# Fitting a nanobody to an Oleiphilus transcriptional regulator

How do you grip a surface where arginines sit beside aromatic rings and exposed backbone? The nonpolar parts benefit from being covered, but every polar group that loses its water needs a new partner. That was the problem posed by this site on a transcriptional regulator from an unclassified Oleiphilus. All structures and binding effects here are model predictions, and experiments might show something different.

The target sequence: MSIEIPVYMMRRPETCRTLGKGRTAFYNDISKGLMTPGVAITSRTVAWPSDEVFAVMKARIAGKSEAELKELVQNLLERRELGEA

The starting nanobody: QVQLQESGGGLVQPGGSLTLSCAASGYTSSIKATGWFRQAPGKENEGVAAIEIRSGGTTYADSVKGRFTISRDNAKDTVYLRMNSLKPEDTAIYYCASSLYYSFDPMAYAYWGQGTQVTVSS

Co-folded model of the target and the binder:
């Protein structure tokens, strides 16, 4: 038996903690395409879908290269555009 | 691939004006906003202005309201920041960025330009 964890919206402190990244390193990852950008909750706040955060975490645990991480992130962004997140 | 290039920065006296340009290429239909952000030495990036591409809606930081105007050339993928009544505290590297979302938070922005320096000094 397994218990599925529903997707939830993760704010920056939890997201950084999950990825083992400080705020600056996390921001740099986003700008380099190594992490998805935050989803706008309001005009001034963002959050990350938890399944995306875990997907990036799992890819880093597996030792994926930067090129592979960028490809993963691009695929995740395409999912957002298609409404399949 | 989305690419952004800023231009128009420079040295200006207090009270002066500059207009920054952000030329974009490779936009997809999913890009919803362009924003201007700035970073002064030793500080984090802060939002300056953002424009929603489809509606033309705009948002400004309180510190620049009434002095700065963001606009978009509908015929080209170019966004402008007209800066009037410049003050020394406006000195910073100014970045344009694009997002899937209309947001003032820099962490919503996946695509960034290289930045252009604006220096306001007497």
């Amino acid at each position: 038996m397994s218990i599925e964890i529903p997707v939830y919206m993760m704010r920056r402190p939890e997201t950084c903690r999950t990825l083992g990244k400080g705020r600056t390193a996390f921001y740099n990852d986003i700008s380099k395409g190594l992490m998805t950008p935050g989803v706008a909750i309001t005009s001034r706040t963002v959050a990350w879908p938890s399944d995306e955060v875990f997907a990036v975490m799992k890819a880093r645990i597996a030792g994926k290269s930067e090129a592979e991480l960028k490809e993963l992130v691009q695929n995740l962004l395409e999912r957002r555009e298609l409404g399949e997140a | 691939q989305v690419q952004l290039q800023e231009s128009g920065g420079g040295l200006v006296q207090p009270g002066g004006s500059l207009t920054l340009s952000c030329a974009a290429s490779g936009y997809t239909s999913s890009i919803k906003a362009t924003g201007w952000f700035r970073q002064a030495p030793g500080k984090e990036n802060e939002g300056v202005a953002a424009i929603e591409i489809r509606s033309g809606g705009t948002t400004y930081a309180d510190s620049v309201k009434g002095r700065f105007t963001i606009s978009r050339d509908n015929a080209k993928d170019t966004v402008y920041l007209r800066m009037n009544s410049l003050k020394p505290e406006d000195t910073a590297i100014y970045y344009c960025a694009s997002s899937l979302y209309y947001s003032f938070d820099p962490m919503a922005y996946a695509y960034w330009g290289q930045g252009t320096q604006v220096t306001v000094s007497s």

Residues are numbered sequentially along each chain, without an antibody numbering scheme. In the starting model, most contacts came from the binder's third hypervariable loop, CDR3. Its Met107 lay among target Arg12, Phe26, Tyr27, Ile30 and Trp48, while its Tyr101, Phe104 and Asp105 met the target's short strands and the loop between them. In the binder's framework, Glu44 formed a salt bridge with target Arg23. A script chose the mutations, building each variant on the best design so far.

## The rim near target Leu77 and Arg80

With Tyr111Arg in CDR3, predicted affinity fell. The tyrosine had only grazed target Leu77, and the arginine found no lasting partner. Binder Ser30 also lost its packing against target Glu81. A lightly engaged ring may still have helped position the binder in a way that a flexible, charged chain could not.

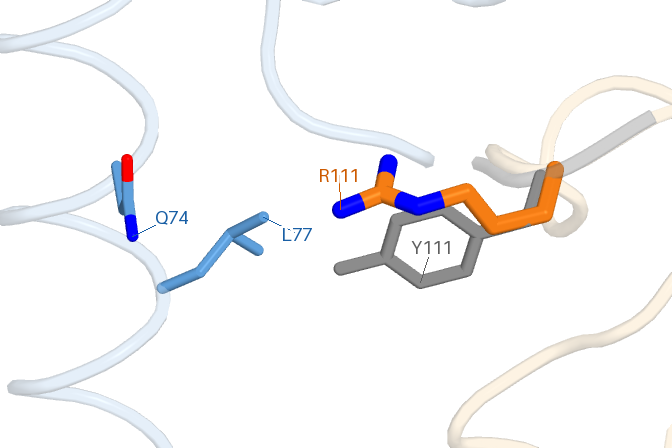
Tyr111Arg near target Gln74 and Leu77, with the old side chain in gray, the new one in orange and target residues in blue. Throughout, dashed lines are the polar contacts of just the one model drawn; the description keeps to bonds found in a majority of the models.

Ser29Arg/Ser30Glu/Leu100Thr was predicted to bind more weakly than the starting design. In CDR1, Arg29 stayed as unengaged as the serine before it, while Glu30 kept the contact with target Glu81 but brought like charges together. In CDR3, the shorter Thr100 gave up leucine's packing against target Arg80. Repulsion, lost packing or both could account for the result.

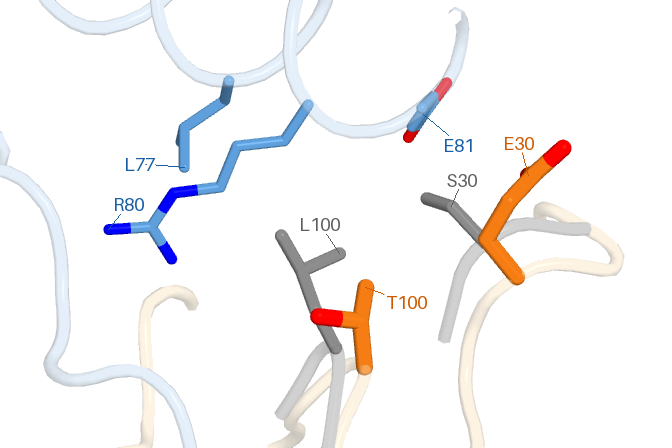
Ser30Glu and Leu100Thr beside target Leu77, Arg80 and Glu81.

## CDR3 along the target's strands, and the neighboring rim

Computed binding went down sharply with Phe104Pro/Asp105Pro. Binder Phe104 had shared a backbone hydrogen bond with target Ser43 and rested against target Arg44, while binder Asp105 lay against target Val46. The variant could not be placed reliably, so its contacts are unknown. Proline lacks an amide hydrogen and restricts the backbone, which plausibly made this pair a poor fit for a segment that bonded through its main chain.

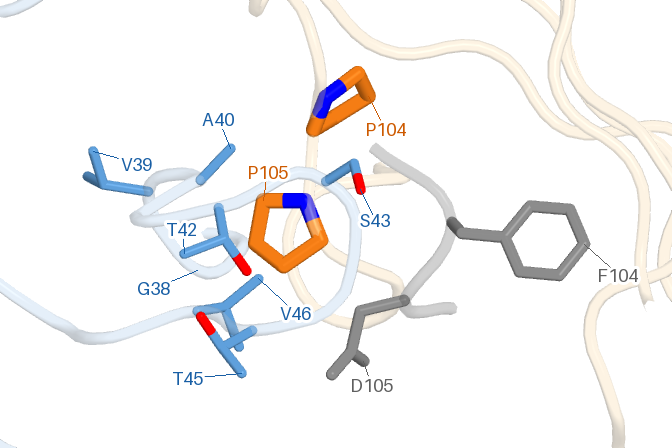
Phe104Pro/Asp105Pro laid onto the earlier design's pose, with target residues including Ala40, Ser43 and Val46.

For Leu100Ile/Ser103Lys, predicted binding was much weaker. The original leucine had leaned on target Arg80, and the serine had skimmed target Ala40, Thr42, Ser43 and Val46. No dependable arrangement emerged for the variant. A long, charged lysine may have been hard to accommodate so near the strands, though its effect cannot be separated from the isoleucine's.

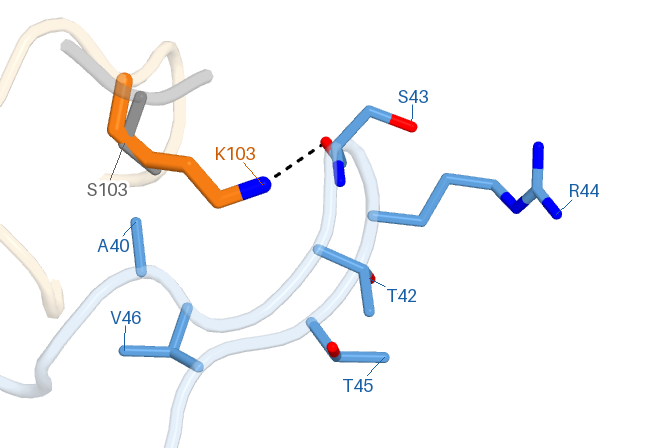
Ser103Lys among target Ala40, Thr42, Ser43, Arg44, Thr45 and Val46.

Tyr102Ile/Met107Leu/Ala108Arg made predicted affinity fall steeply. Binder Leu107 kept the backbone hydrogen bond to target Gly38 and the packing with Tyr27 and Trp48, but lost methionine's reach to Arg12, Phe26 and Ile30. Binder Ile102 lost the tyrosine's faint contacts, whereas Arg108 pressed against target Ala40 and Val46, replacing a barely engaged alanine.

Elsewhere, binder Ala110 and Tyr111 gained packing with target Leu77, but binder Tyr101 left target Val39 and Ala40, and binder Phe104 lost its backbone bond to target Ser43. The new contacts apparently did not make up for the old ones.

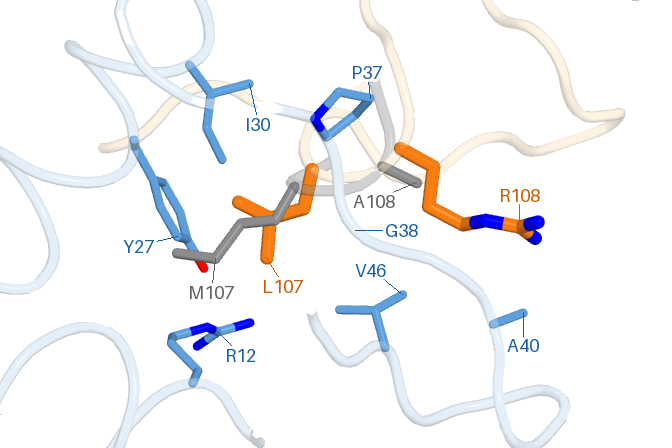
Met107Leu and Ala108Arg with target residues including Arg12, Tyr27, Ile30, Ala40 and Val46.

On its own, Asp105Tyr was predicted to be very harmful. The ring lay against target Arg44, whereas the aspartate had touched target Val46. Binder Ser30 gained a hydrogen bond to target Glu81, but the backbone bond between binder Phe104 and target Ser43 disappeared. A bulky side chain at position 105 may have pushed its neighbor out of alignment.

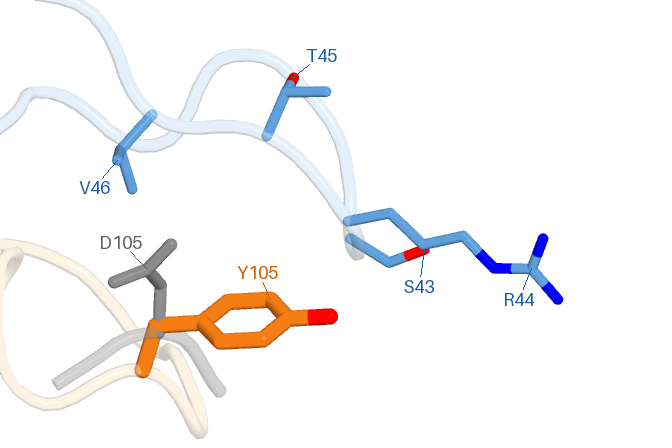
Asp105Tyr next to target Ser43, Arg44, Thr45 and Val46.

The variant Ser30Asn/Tyr109Asn was predicted to bind far more weakly. Binder Asn30 added a hydrogen bond to the existing contact with target Glu81, and position 109 only brushed target Ile30 and Pro37 before and after. Those local changes explain little. However, binder Phe104 again lost its backbone bond to target Ser43, so one possibility is that the tyrosine had supported the shape of CDR3.

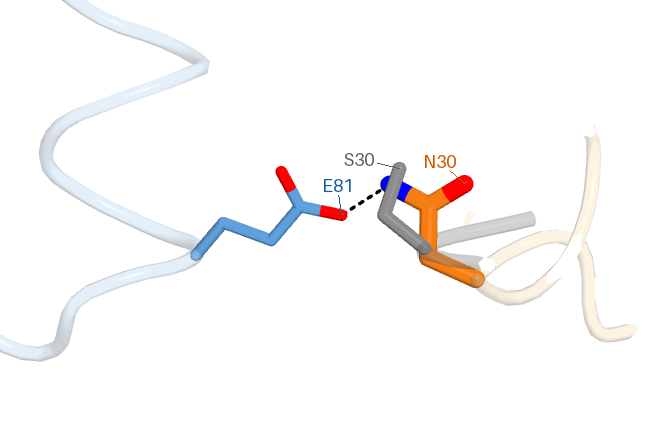
Ser30Asn beside target Glu81.

With Ser30Ile/Tyr102Lys/Ser103Asp, computed binding went down a long way. Binder Ser30 had rested against target Glu81, and positions 102 and 103 had made glancing contacts around target Ala40 and Ser43. The modelled complex was too uncertain to show what replaced them, leaving the roles of the new charges and the isoleucine unresolved.

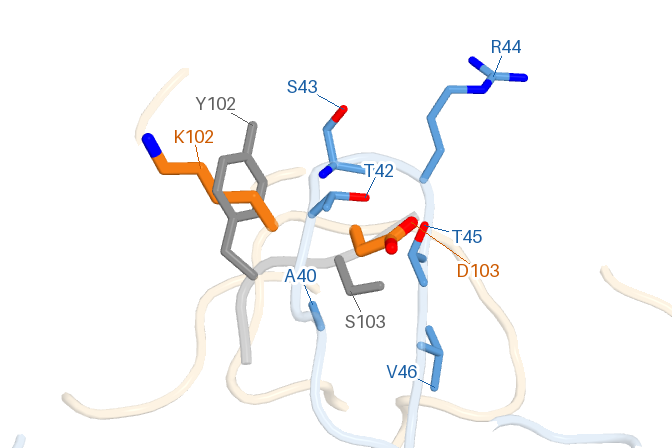
Tyr102Lys and Ser103Asp near target residues including Ala40, Ser43, Arg44 and Val46.

Predicted affinity fell markedly for Tyr101Gln/Ser103Asn/Pro106Phe. Binder Gln101 still touched target Val39 and bonded to the backbone of Ala40, but lacked the tyrosine's packing on Ala40 and hydrogen bond to target Arg80. The other positions became more engaged: binder Asn103 met target Ala40 and bonded to the Thr42 backbone, and binder Phe106 settled against target Tyr27. Yet the backbone bond from binder Phe104 to target Ser43 was gone, suggesting again that added contacts were a poor exchange for the loop's original fit.

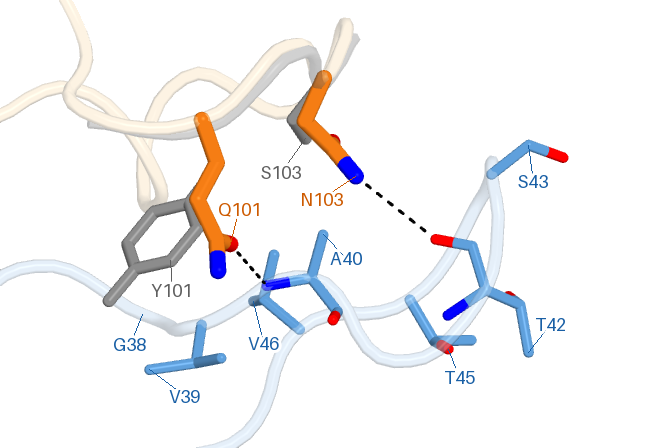
Tyr101Gln and Ser103Asn with target residues including Val39, Ala40, Thr42 and Ser43.

The single mutation Tyr101Trp left predicted binding much weaker. Tyrosine had combined ring packing on target Val39 and Ala40 with a hydrogen bond to target Arg80, whereas the tryptophan variant gave no trustworthy placement. Tryptophan is larger and has no hydroxyl, so the position probably needed tyrosine's particular size and polarity as well as an aromatic ring.

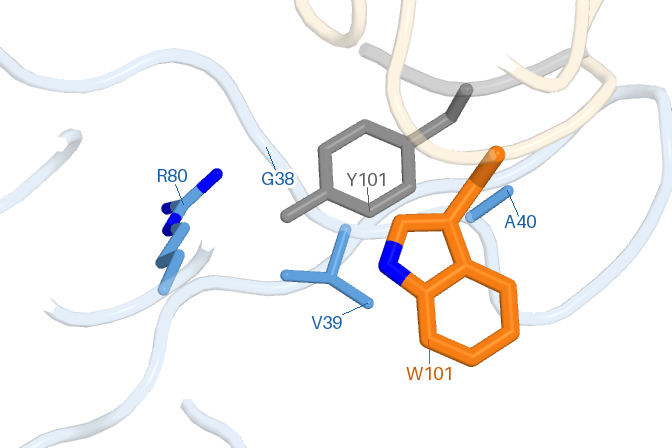
Tyr101Trp with target Gly38, Val39, Ala40 and Arg80.

## The flanks of the CDR3 contact

Ser29Asn/Leu100Tyr/Tyr111Arg was predicted to be harmful relative to the starting design, still the best so far. Binder position 29 remained without a stable partner, Tyr100 lay against target Leu77 instead of Arg80, and Arg111 only skimmed target Gln74 and Leu77. Tyr111Arg had already lowered predicted affinity alone, so this result says little about a ring at position 100.

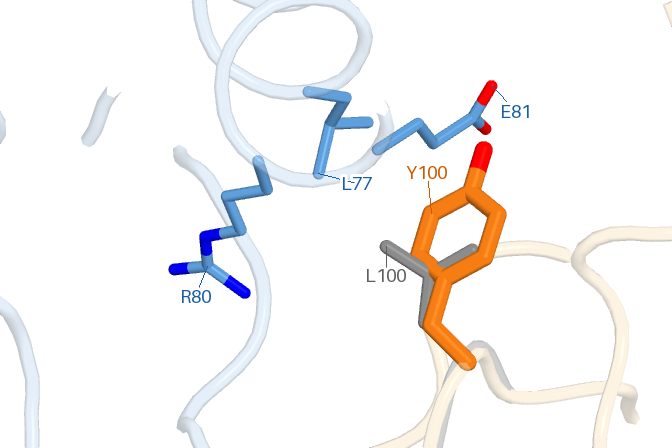
Leu100Tyr near target Leu77, Arg80 and Glu81.

A large fall in predicted affinity followed Thr59Arg/Tyr102Arg/Ala108Asn. The original binder residues had all made light contact: Thr59, in CDR2, with target Arg44, Tyr102 with target Ala40 and Ser43, and Ala108 with target Pro37, Gly38 and Val46. Extra positive charge may have suited this arginine-rich site poorly, but without a reliable model of the complex, that remains a guess.

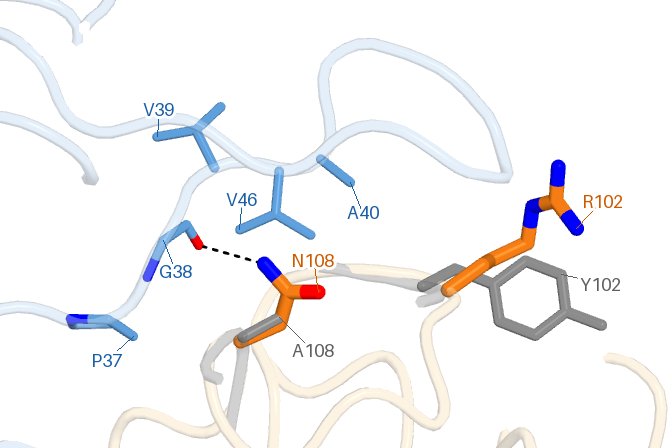
Tyr102Arg and Ala108Asn beside target Pro37, Gly38, Val39, Ala40 and Val46.

## The aromatic patch around target Tyr27

With Leu100Phe/Asp105Asn/Met107Phe, predicted affinity rose, and all three mutations were carried forward. Binder Phe100 exchanged leucine's contact with target Arg80 for the nonpolar Pro37 and Leu77. Binder Asn105 kept the contact with target Val46 and added both packing against Arg44 and a hydrogen bond to its backbone. Asparagine is about the size of aspartate, but its side chain can donate hydrogen bonds.

Binder Phe107 retained the backbone bond to target Gly38 and the contacts with Arg12, Phe26, Tyr27 and Trp48, trading target Ile30 for Arg23. A phenyl ring is a plausible match for both aromatic neighbors and arginines. Binder Ser30 also switched from packing against target Glu81 to hydrogen bonding with it. Since the mutations came together, none can be credited alone.

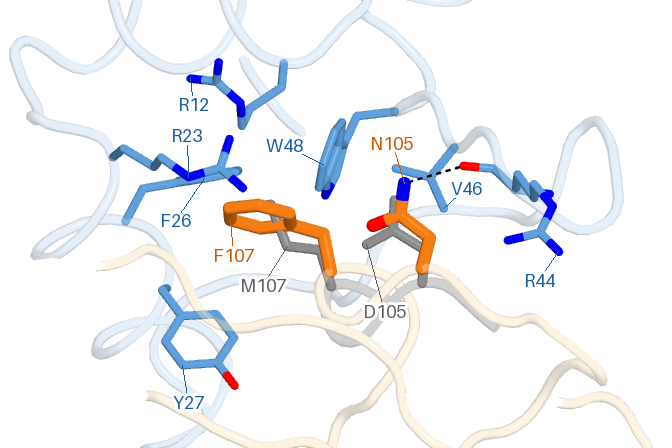
Asp105Asn and Met107Phe with target Arg12, Arg23, Phe26, Tyr27, Arg44, Val46 and Trp48.

Adding Pro106Met made predicted binding stronger, and it joined the best design so far. Proline had scarcely reached target Tyr27, whereas methionine packed against it. Binder Asn45, in the framework, lost its hydrogen bond to that same tyrosine. Covering the ring with a flexible, nonpolar chain seems to have outweighed the loss, although freeing the backbone from proline may also have contributed.

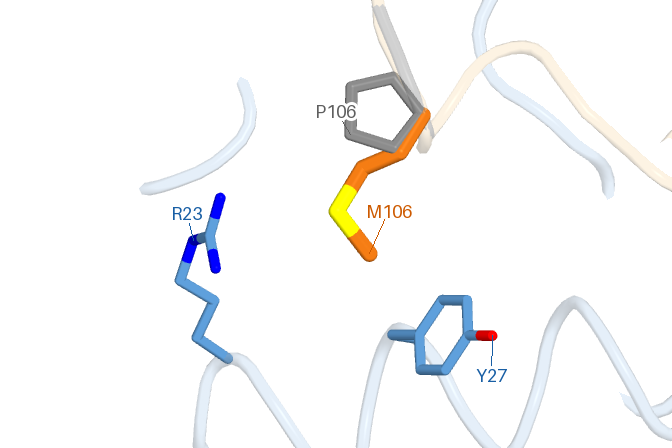
Pro106Met beside target Arg23 and Tyr27.

Computed binding went down when Phe107Tyr was added to that design. The new ring preserved the backbone bond to target Gly38 and the packing with Arg12, Phe26, Tyr27 and Trp48, but no longer rested against target Arg23. The only chemical difference was a hydroxyl, which may have shifted the ring or been costly to remove from water. Phenylalanine stayed.

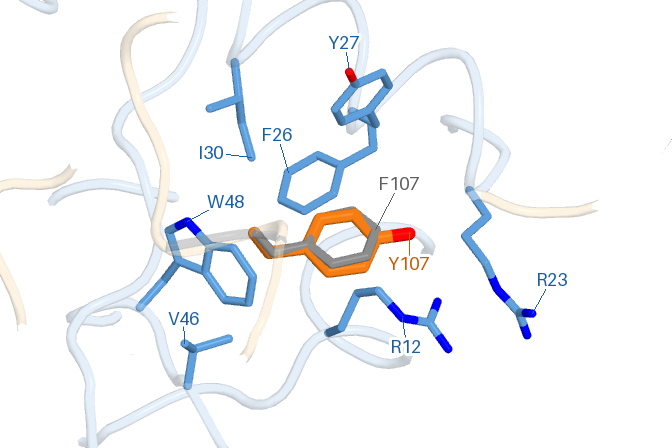
Phe107Tyr among target residues including Arg12, Arg23, Phe26, Tyr27 and Trp48.

Ser30Arg/Tyr101Ile/Phe107Tyr was predicted to bind much more weakly than the best design so far. No convincing placement was found. Besides repeating the change at position 107, it removed the binder serine and tyrosine that had hydrogen bonded to target Glu81 and Arg80, respectively. The fall exceeded that of Phe107Tyr alone and fit the other results at position 101, though Ser30Arg may have shared the responsibility.

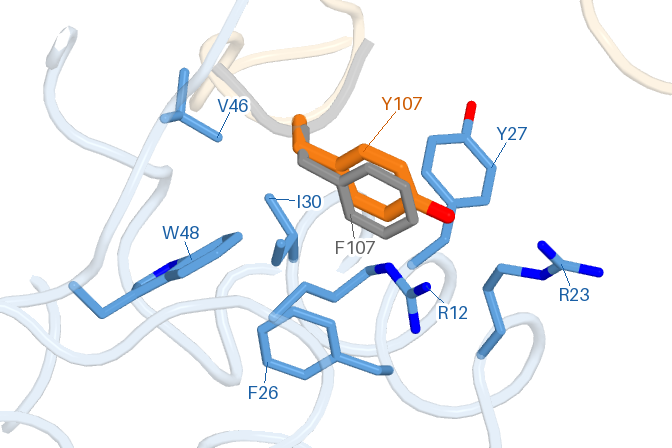
The Phe107Tyr mutation of this variant, with target residues including Arg12, Arg23, Phe26, Tyr27 and Trp48.

## The loop around target Ser43

For Tyr102Asp/Ser103Ala, computed binding went up, and both mutations were kept. Binder position 102 swapped a faint contact with target Ala40 for one with Ser43. Binder Ser103 had by now acquired a hydrogen bond to the backbone of target Ser43, which alanine gave up, merely brushing that residue and Ala40.

The added contacts lay elsewhere: binder Ser30 bonded to the backbone of target Gly83, and binder Phe100 reached target Leu82. Smaller side chains may have let the binder settle differently, and a negative charge may have suited the site's arginines. The local contacts alone do not explain the gain.

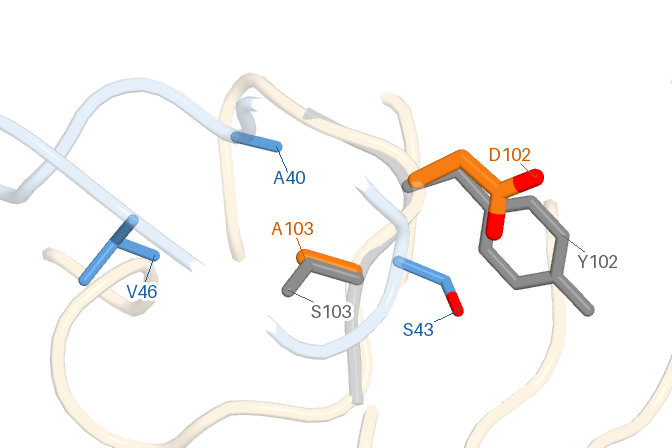
Tyr102Asp/Ser103Ala near target Ala40, Ser43 and Val46.

## The whole interface

The best design overall carried Leu100Phe/Tyr102Asp/Ser103Ala/Asp105Asn/Pro106Met/Met107Phe, all in CDR3. It was predicted to bind far more tightly than the starting nanobody, and its interface was modelled with confidence.

The final sequence: QVQLQESGGGLVQPGGSLTLSCAASGYTSSIKATGWFRQAPGKENEGVAAIEIRSGGTTYADSVKGRFTISRDNAKDTVYLRMNSLKPEDTAIYYCASSFYDAFNMFAYAYWGQGTQVTVSS

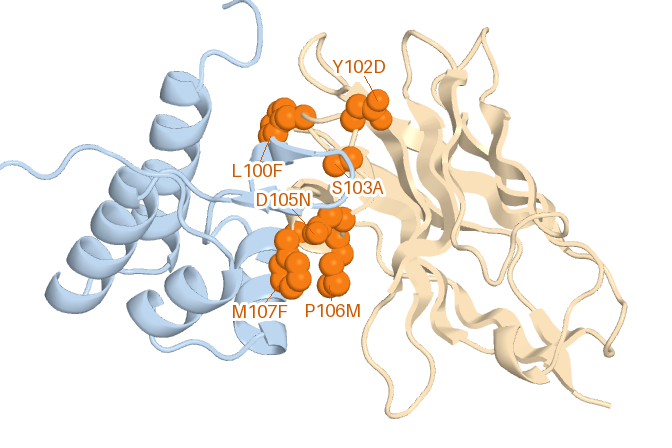
The whole final complex, with the target in pale blue, the binder in pale orange and side chains that differ from the start as orange spheres.

For this target, the predictions favored a CDR3 that combined nonpolar packing with backbone hydrogen bonds. Binder Phe107 sat among the target's aromatics and arginines while bonding to its Gly38, binder Met106 covered target Tyr27, and binder Phe100 met target Pro37, Leu77 and Leu82. Tyrosine was preferred at binder position 101, where it could both lie on the strand and bond to target Arg80. Framework Glu44 and Trp112 added a salt bridge and aromatic packing, though neither was varied.

Along the target's strands, the favored combination was compact: aspartate, alanine and asparagine at binder positions 102, 103 and 105, with the backbone of Phe104 bonded to target Ser43. Every variant seen to lose that bond had much weaker predicted binding. The predictions argued against tyrosine at binder position 105 or 107, tryptophan at 101 and arginine at 111. Less directly, since these came in combinations, they also disfavored positive charges at 102 or 103 and paired prolines at 104 and 105.